The target is thioredoxin from Oceanispirochaeta.

Target sequence: MTDLKDMQEIQDLMSSDGFHLFYLSRPACGVCTAVKEKVLVLLEDFPHIDSYYVNLDLVPEAAGQFSIFTIPAILLYVNGSEYVREARYLSITDLEHQIRRPYELAFNPS

Starting minibinder sequence: NEIEELKKELKKLKLDSPTFFKDLKKVFVKLQKKVKSIEELNLVVAEYWVSNDFDEEASEKFQEAFEAIKKKAEKRLAAQ

The predicted pose of the binder on its target:
Amino acid sequence: MTDLKDMQEIQDLMSSDGFHLFYLSRPACGVCTAVKEKVLVLLEDFPHIDSYYVNLDLVPEAAGQFSIFTIPAILLYVNGSEYVREARYLSITDLEHQIRRPYELAFNPS
Amino acid sequence: NEIEELKKELKKLKLDSPTFFKDLKKVFVKLQKKVKSIEELNLVVAEYWVSNDFDEEASEKFQEAFEAIKKKAEKRLAAQ
């Protein structure tokens, strides 16, 4: 995951072509480290997804922009549109199911 | 200015008060009426959130309160 430290950088990526996954966390969140590692393992199956770590202590504006104050949280943006929004009780299985359909359509079209 | 006074009102709220979310919502209503942009609203509220230690239940209530006033601010600002 690439660390994002600037709200403008986040906004630019949100509107960009491609698959952009934002992982929202705070250092004080004990469970967030373990969940982040599980997400990294999942993303090995999705090499065309670019992933970003957002420390909400450093970029609090992102919490407001996404309207997310329950962490850890994941947002997937695809070609400027929000496709996935999961927070708090992240299920890696549910996340995988939500990611796979748009990903296969984009990279394995029939 | 009016936004700085509302920030001061937020800082005075006591997290352990039984009326905390009632009082928070009152300040949020004032805030969404006075912000000049959604970016200003996002920053004020999020900076308040990061400066406090909300547990999970409180964070859910905080998010619900914010979402309600963000919708109102978006509607008001789009009408300008």

Nothing here is measured in a lab: every structure and every outcome is a computed prediction.

What does V50I do, given that the binder's Val50, on helix 3, makes a backbone hydrogen bond to target Arg26? Predicted binding is unchanged, so the starting design remains the template, the best design so far. Ile50 lies against target Arg26, Asp57 and Pro60 but loses the hydrogen bond, and the two effects may cancel.

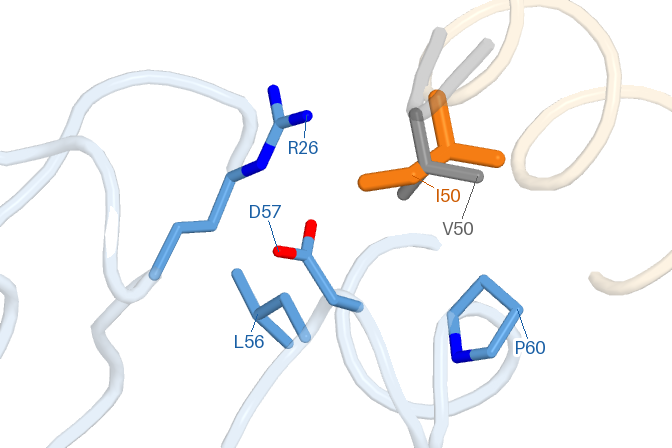
V50I beside target Arg26, Asp57 and Pro60, with the old side chain gray, the new one orange and the target blue. Here and below, any dashes link polar atoms that lie close in one sampled model; only those that persist from model to model count as bonds in the text.

What if E39N, A46G and F66Y come together, where Glu39 has no lasting target contact, Ala46 rests on target Pro60, and Phe66, on helix 4, covers target Gly64, Ser67 and Phe69? Predicted affinity rises sharply, and this variant becomes the template. Asn39 still lacks a steady partner, Gly46 only grazes Pro60, and Tyr66 adds a hydrogen bond to the Gly64 backbone. Binder Asn42, Val45 and Glu56 also gain contacts. Losing a methyl group may let helix 3 settle closer, but no single edit can take the credit.

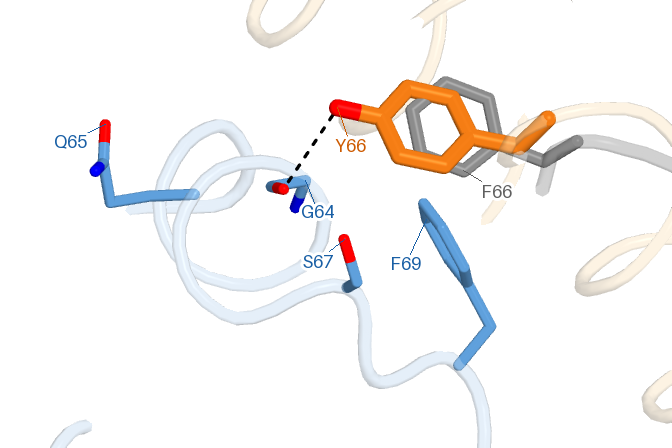
F66Y with target Gly64, Gln65, Ser67 and Phe69.

How does V50I fare on this template, where Val50 touches target Arg26 and Pro60 and bonds to Arg26 through its backbone? It makes no real difference to predicted binding and is set aside. Isoleucine keeps the same contacts, so its extra carbon seems to add little.

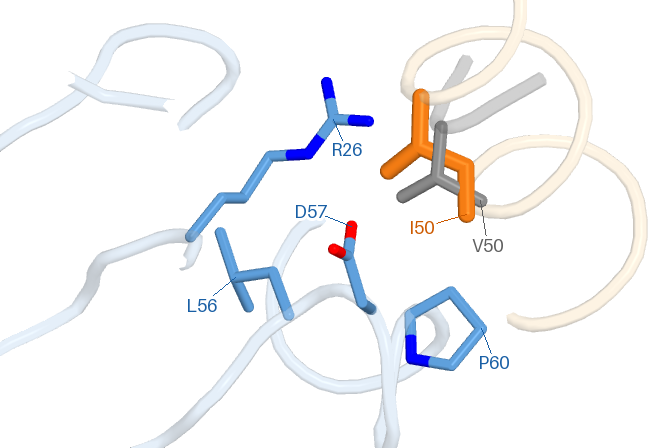
V50I with target Arg26, Leu56, Asp57 and Pro60.

And if V50I is paired with E67L, replacing a helix 4 glutamate that only brushes target Ser67? Predicted binding is improved, and both edits enter the template. Ile50 keeps valine's contacts, and Leu67 remains at the very edge of Ser67. Since V50I alone is neutral, the gain probably depends on E67L, by itself or together with Ile50. The contacts do not explain it.

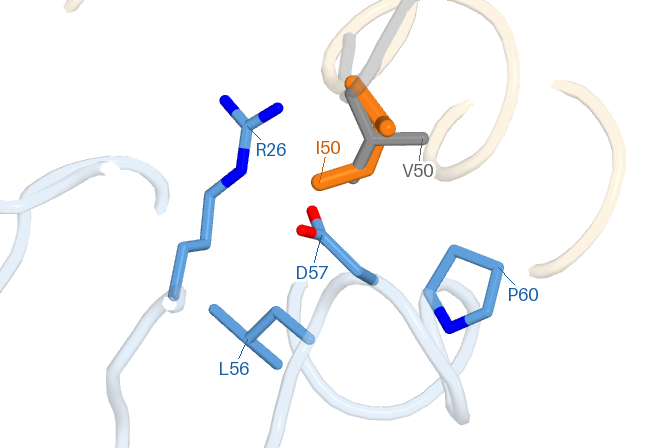
V50I among target Arg26, Leu56, Asp57 and Pro60.

What follows from E47Q, which removes the charge from a helix 3 residue lying on target Pro60? Predicted affinity holds steady, and the template keeps Glu47. The similarly shaped glutamine also lies on Pro60, suggesting that this contact does not need a charge.

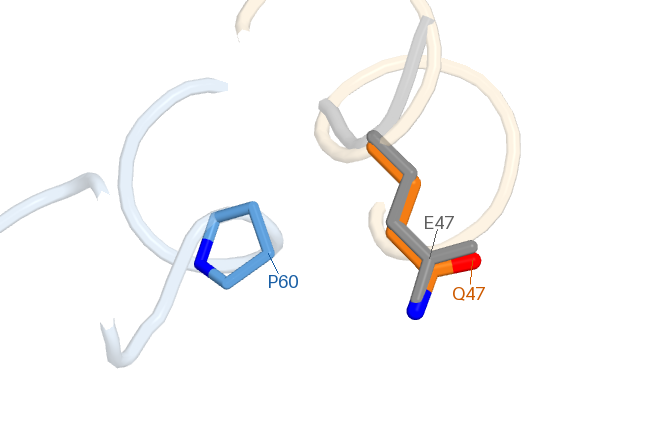
E47Q next to target Pro60.

How about Y66W, enlarging a ring that covers target Gly64, Ser67 and Phe69 and bonds to the Gly64 backbone? The edit is expected neither to help nor to hurt, and Tyr66 stays. Tryptophan covers the same residues and hydrogen bonds to Ser67 instead, so either aromatic side chain appears to fit.

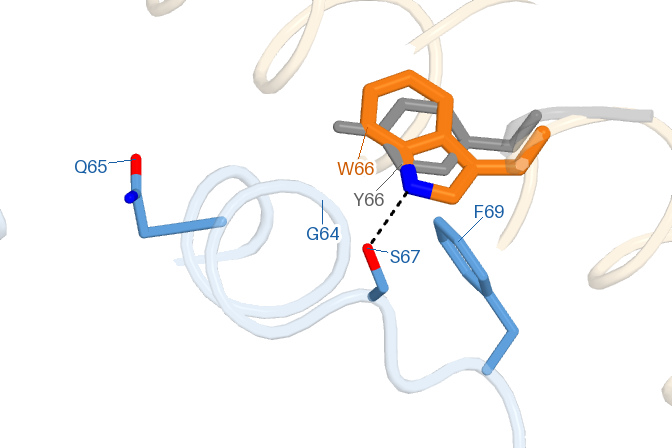
Y66W with target Gly64, Gln65, Ser67 and Phe69.

What is the effect of L67I, which moves the branch point of a side chain scarcely reaching target Ser67? Predicted binding is unchanged, and Leu67 is retained. Ile67 sits more fully against Ser67, while binder Tyr66 loses that contact and its bond to target Gly64, perhaps an even trade.

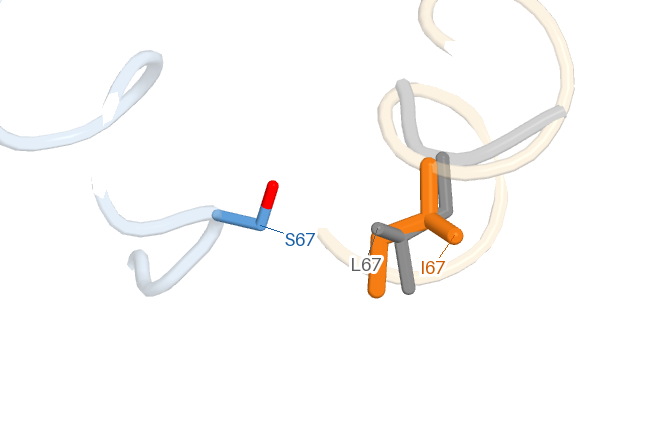
L67I next to target Ser67.

What happens when N42F replaces a small polar residue on helix 3 that touches target Glu61 and Gly64? Predicted affinity rises, and Phe42 joins the template. The ring keeps both contacts and extends to target Gln65. Binder Asn39 now hydrogen bonds to target Gln11, and binder Ser59 takes over from Gln63 in bonding to the backbone of target Phe69. Glycine leaves a helix surface exposed, and a broad, flat ring probably covers the area around Gly64 better than asparagine does.

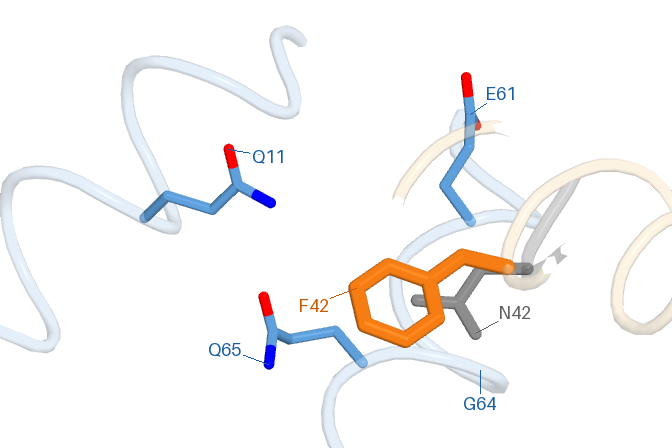
N42F with target Gln11, Glu61, Gly64 and Gln65.

How do L43F, E47M and Y66N act together, when Leu43 touches target Glu61, Glu47 touches target Pro60, and Tyr66 spans target Gly64, Ser67 and Phe69? Predicted binding is reduced, so none is kept. Phe43 reaches both Pro60 and Glu61, and Met47 stays on Pro60. Asn66 hydrogen bonds to Gly64 and Ser67 but lies against only Phe69, and binder Glu60 loses its salt bridge to target Arg88. The missing ring at 66 is a plausible cause, though it is not isolated.

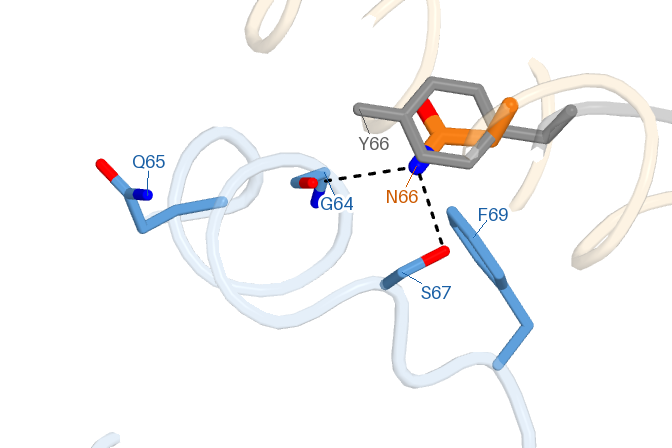
Y66N with target Gly64, Gln65, Ser67 and Phe69.

What does F42L do in place of the ring lying across target Glu61, Gly64 and Gln65? It is expected to hurt, and Phe42 stays. Leucine reaches the same residues, but contacts elsewhere lapse, including the bond from binder Ser59 to target Phe69. With both asparagine and leucine behind phenylalanine, size or flatness seems to matter here beyond simply being nonpolar.

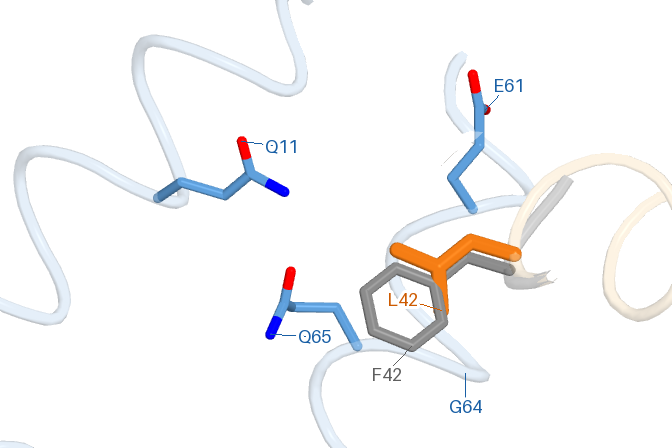
F42L with target Gln11, Glu61, Gly64 and Gln65.

What about I50E with L67H, making polar the side chains that meet target Arg26 and Leu56, and target Ser67, respectively? Predicted affinity falls steeply, and the variant is dropped. The binder cannot be placed reliably, so there are no new contacts to read. Glutamate might seem a natural partner for Arg26, but shielding its charge from water beside Leu56 could be costly. His67 may also contribute.

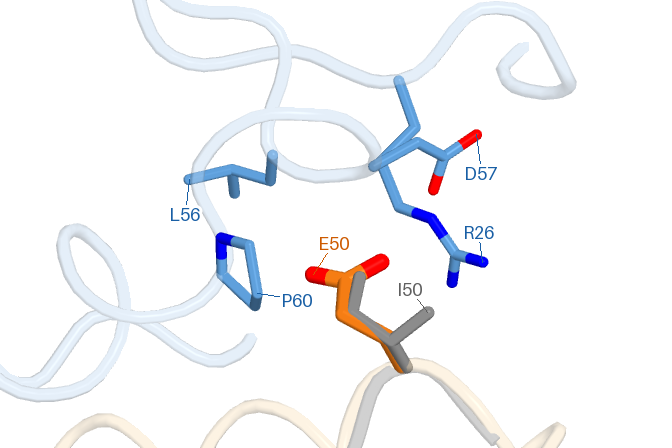
I50E, laid onto the template's pose, with target Arg26, Leu56, Asp57 and Pro60.

What comes of F62M and Q63M, at two helix 4 positions that both touch target Phe69? Predicted binding stays level, and the template stands. Both methionines contact Phe69, and Met63 also reaches target Ser67 and Ile68, while a few contacts elsewhere are lost. Flexible nonpolar chains apparently serve about as well on this side of the target's ring.

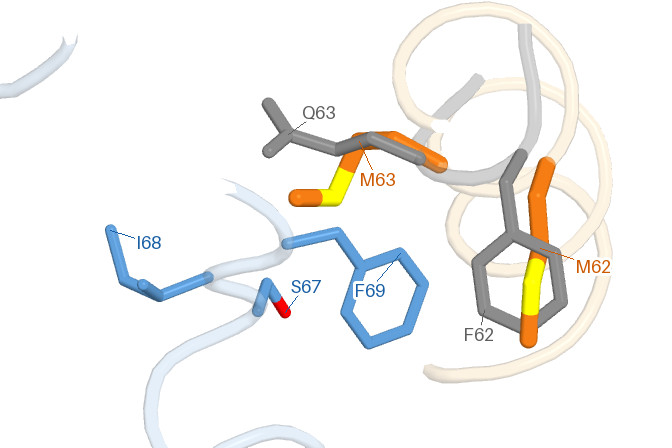
F62M and Q63M with target Ser67, Ile68 and Phe69.

What do E56L and K70L do, given that Glu56 forms a salt bridge with target Arg88 and a hydrogen bond with target Tyr89, while Lys70 bonds to target Gly64, Gln65 and Ser67? Predicted binding is unchanged, and neither edit is adopted. All those polar links vanish, leaving Leu56 against Arg88 and Leu70 just skimming Ser67. Such bonds may bring little net benefit because water competes for the same groups.

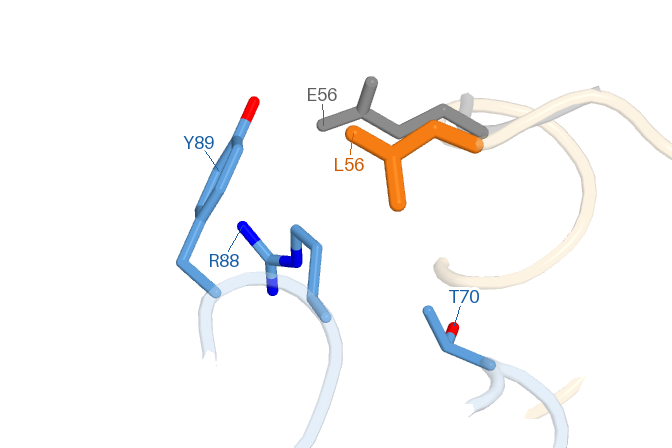
E56L with target Thr70, Arg88 and Tyr89.

And E56D, which shortens the acidic side chain facing target Arg88 and Tyr89? No shift in affinity is predicted, so Glu56 remains. Aspartate preserves both the salt bridge and the hydrogen bond, another sign that this position is tolerant.

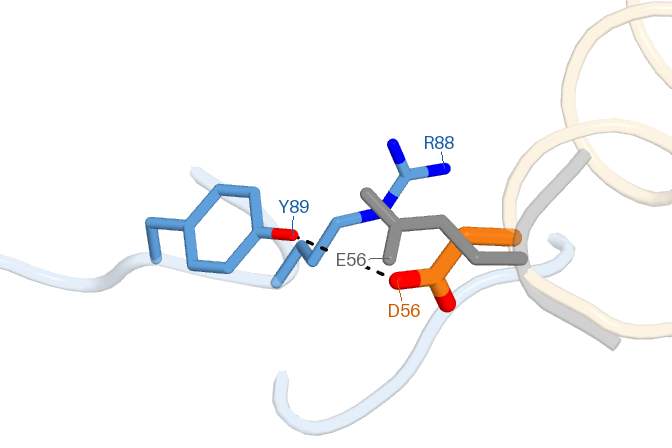
E56D with target Arg88 and Tyr89.

How does the design respond to W49F and S59N, when Trp49, on helix 3, nestles among target Arg26, Leu56, Ala63 and Phe69, and both it and Ser59 hydrogen bond to the Phe69 backbone? Predicted binding is greatly reduced, and the pair is discarded. The binder shifts position, with Phe49 touching only Phe69, while Asn59 keeps serine's bond. Phenylalanine lacks tryptophan's reach and its ring NH donor, which makes W49F the likelier cause, although it is not tested alone.

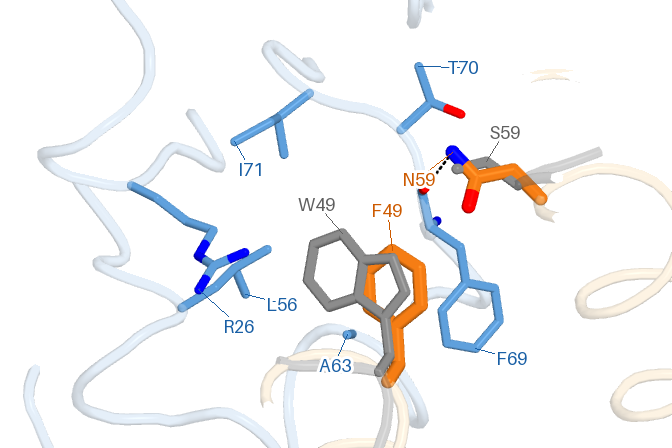
W49F and S59N with target Arg26, Leu56, Ala63 and Phe69.

What results from N39Y, F42Y and I50D, where Asn39 bonds to target Gln11, Phe42 covers target Glu61, Gly64 and Gln65, and Ile50 meets target Arg26 and Leu56? The combination is expected to hurt badly and is not kept. No dependable bound arrangement emerges. An acid at 50 again accompanies a large loss, but crowding by either tyrosine could also be responsible.

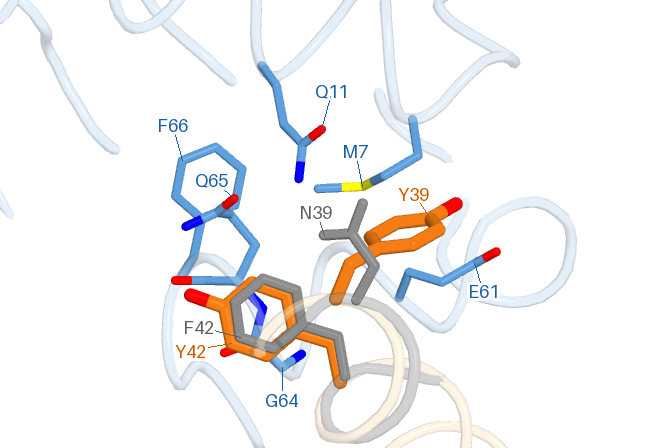
F42Y and N39Y, laid onto the template's pose, with target Met7, Gln11, Glu61, Gly64 and Gln65.

What if F42L, over target Glu61, Gly64 and Gln65, is combined with F62E and Q63R, both at residues touching target Phe69? Predicted affinity falls a long way, and the template is unaltered. Leu42 keeps its neighbors, Glu62 hardly reaches Phe69, and Arg63 bonds to target Ser67 but sits near the like charge of target Arg85. F42L alone costs less, so the new charges probably add to the loss through repulsion or poorer cover of Phe69.

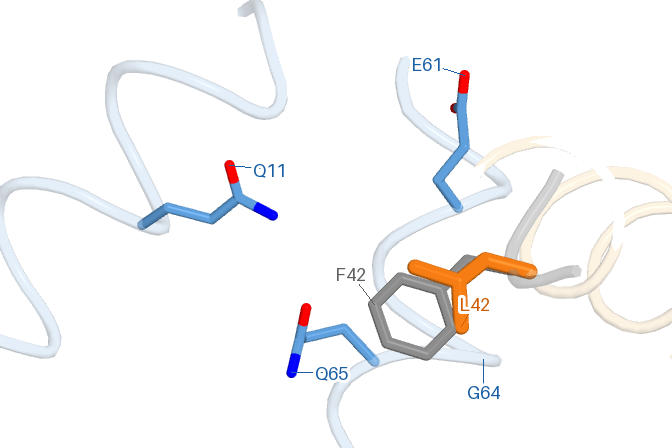
F42L among target Gln11, Glu61, Gly64 and Gln65.

How do E56I and Y66K fare, replacing the acid paired with target Arg88 and Tyr89 and the ring over target Gly64, Ser67 and Phe69? Predicted binding is much reduced, and neither is carried forward. The binder has no trustworthy placement. Because position 56 accepts leucine and aspartate in other variants, suspicion falls on Lys66, which trades a flat surface for a flexible, charged chain.

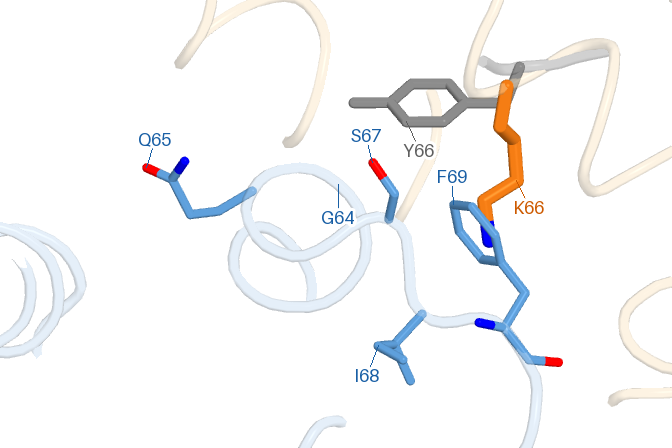
Y66K, laid onto the template's pose, with target Gly64, Ser67 and Phe69.

What about W49P, F62M and K70R, changing the tryptophan among target Arg26, Leu56, Ala63 and Phe69, the ring beside target Phe69, and the lysine bonded to target Gly64, Gln65 and Ser67? A large fall in affinity is predicted, and the variant is rejected. Its bound position is too uncertain to interpret. Proline removes the large ring and tends to break helices, so W49P is the leading suspect, especially as Met62 is tolerated in another variant.

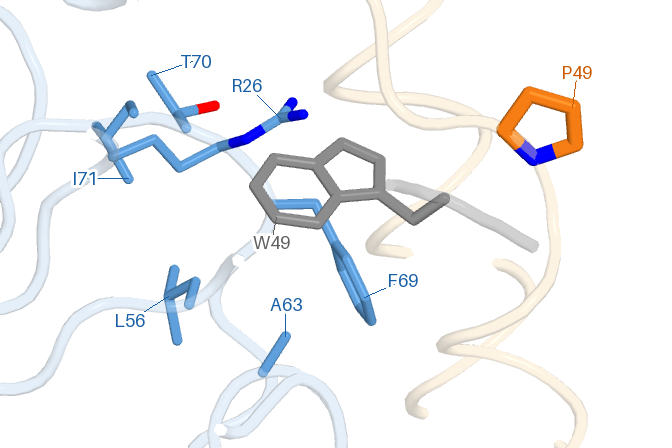
W49P, laid onto the template's pose, with target Arg26, Leu56, Ala63 and Phe69.

The best design overall carries E39N, N42F, A46G, V50I, F66Y and E67L. Its modelled interface is confident, and its predicted binding is greatly improved over the start.

Final sequence: NEIEELKKELKKLKLDSPTFFKDLKKVFVKLQKKVKSINELFLVVGEYWISNDFDEEASEKFQEAYLAIKKKAEKRLAAQ

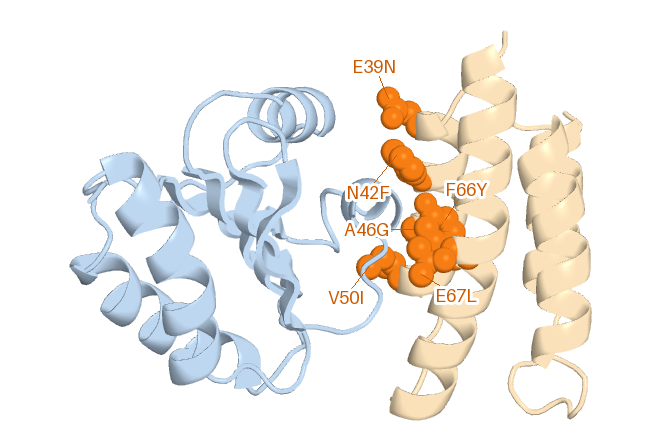
The whole final complex, with the target pale blue, the binder pale orange and side chains that differ from the start as orange spheres.

The predictions favor a binder whose helices 3 and 4 cover the target from Pro60 to Phe69 with broad aromatic side chains. On the binder, that means phenylalanine at 42, the best isolated gain, along with tryptophan at 49 and tyrosine or tryptophan at 66. Around these, they favor valine or isoleucine at 50, phenylalanine or methionine at 62, and leucine or isoleucine at 67. Asn39 and Gly46 belong to a favorable combination, though their separate worth is unknown. Binder positions 47, 56 and 70 can lose their charge at little predicted cost.

The predictions disfavor removing or shrinking the central rings, placing proline in helix 3, and introducing charge at binder positions 50, 62, 63 or 66. Apart from the preference at 42, these cautions are inferred from variants with several edits.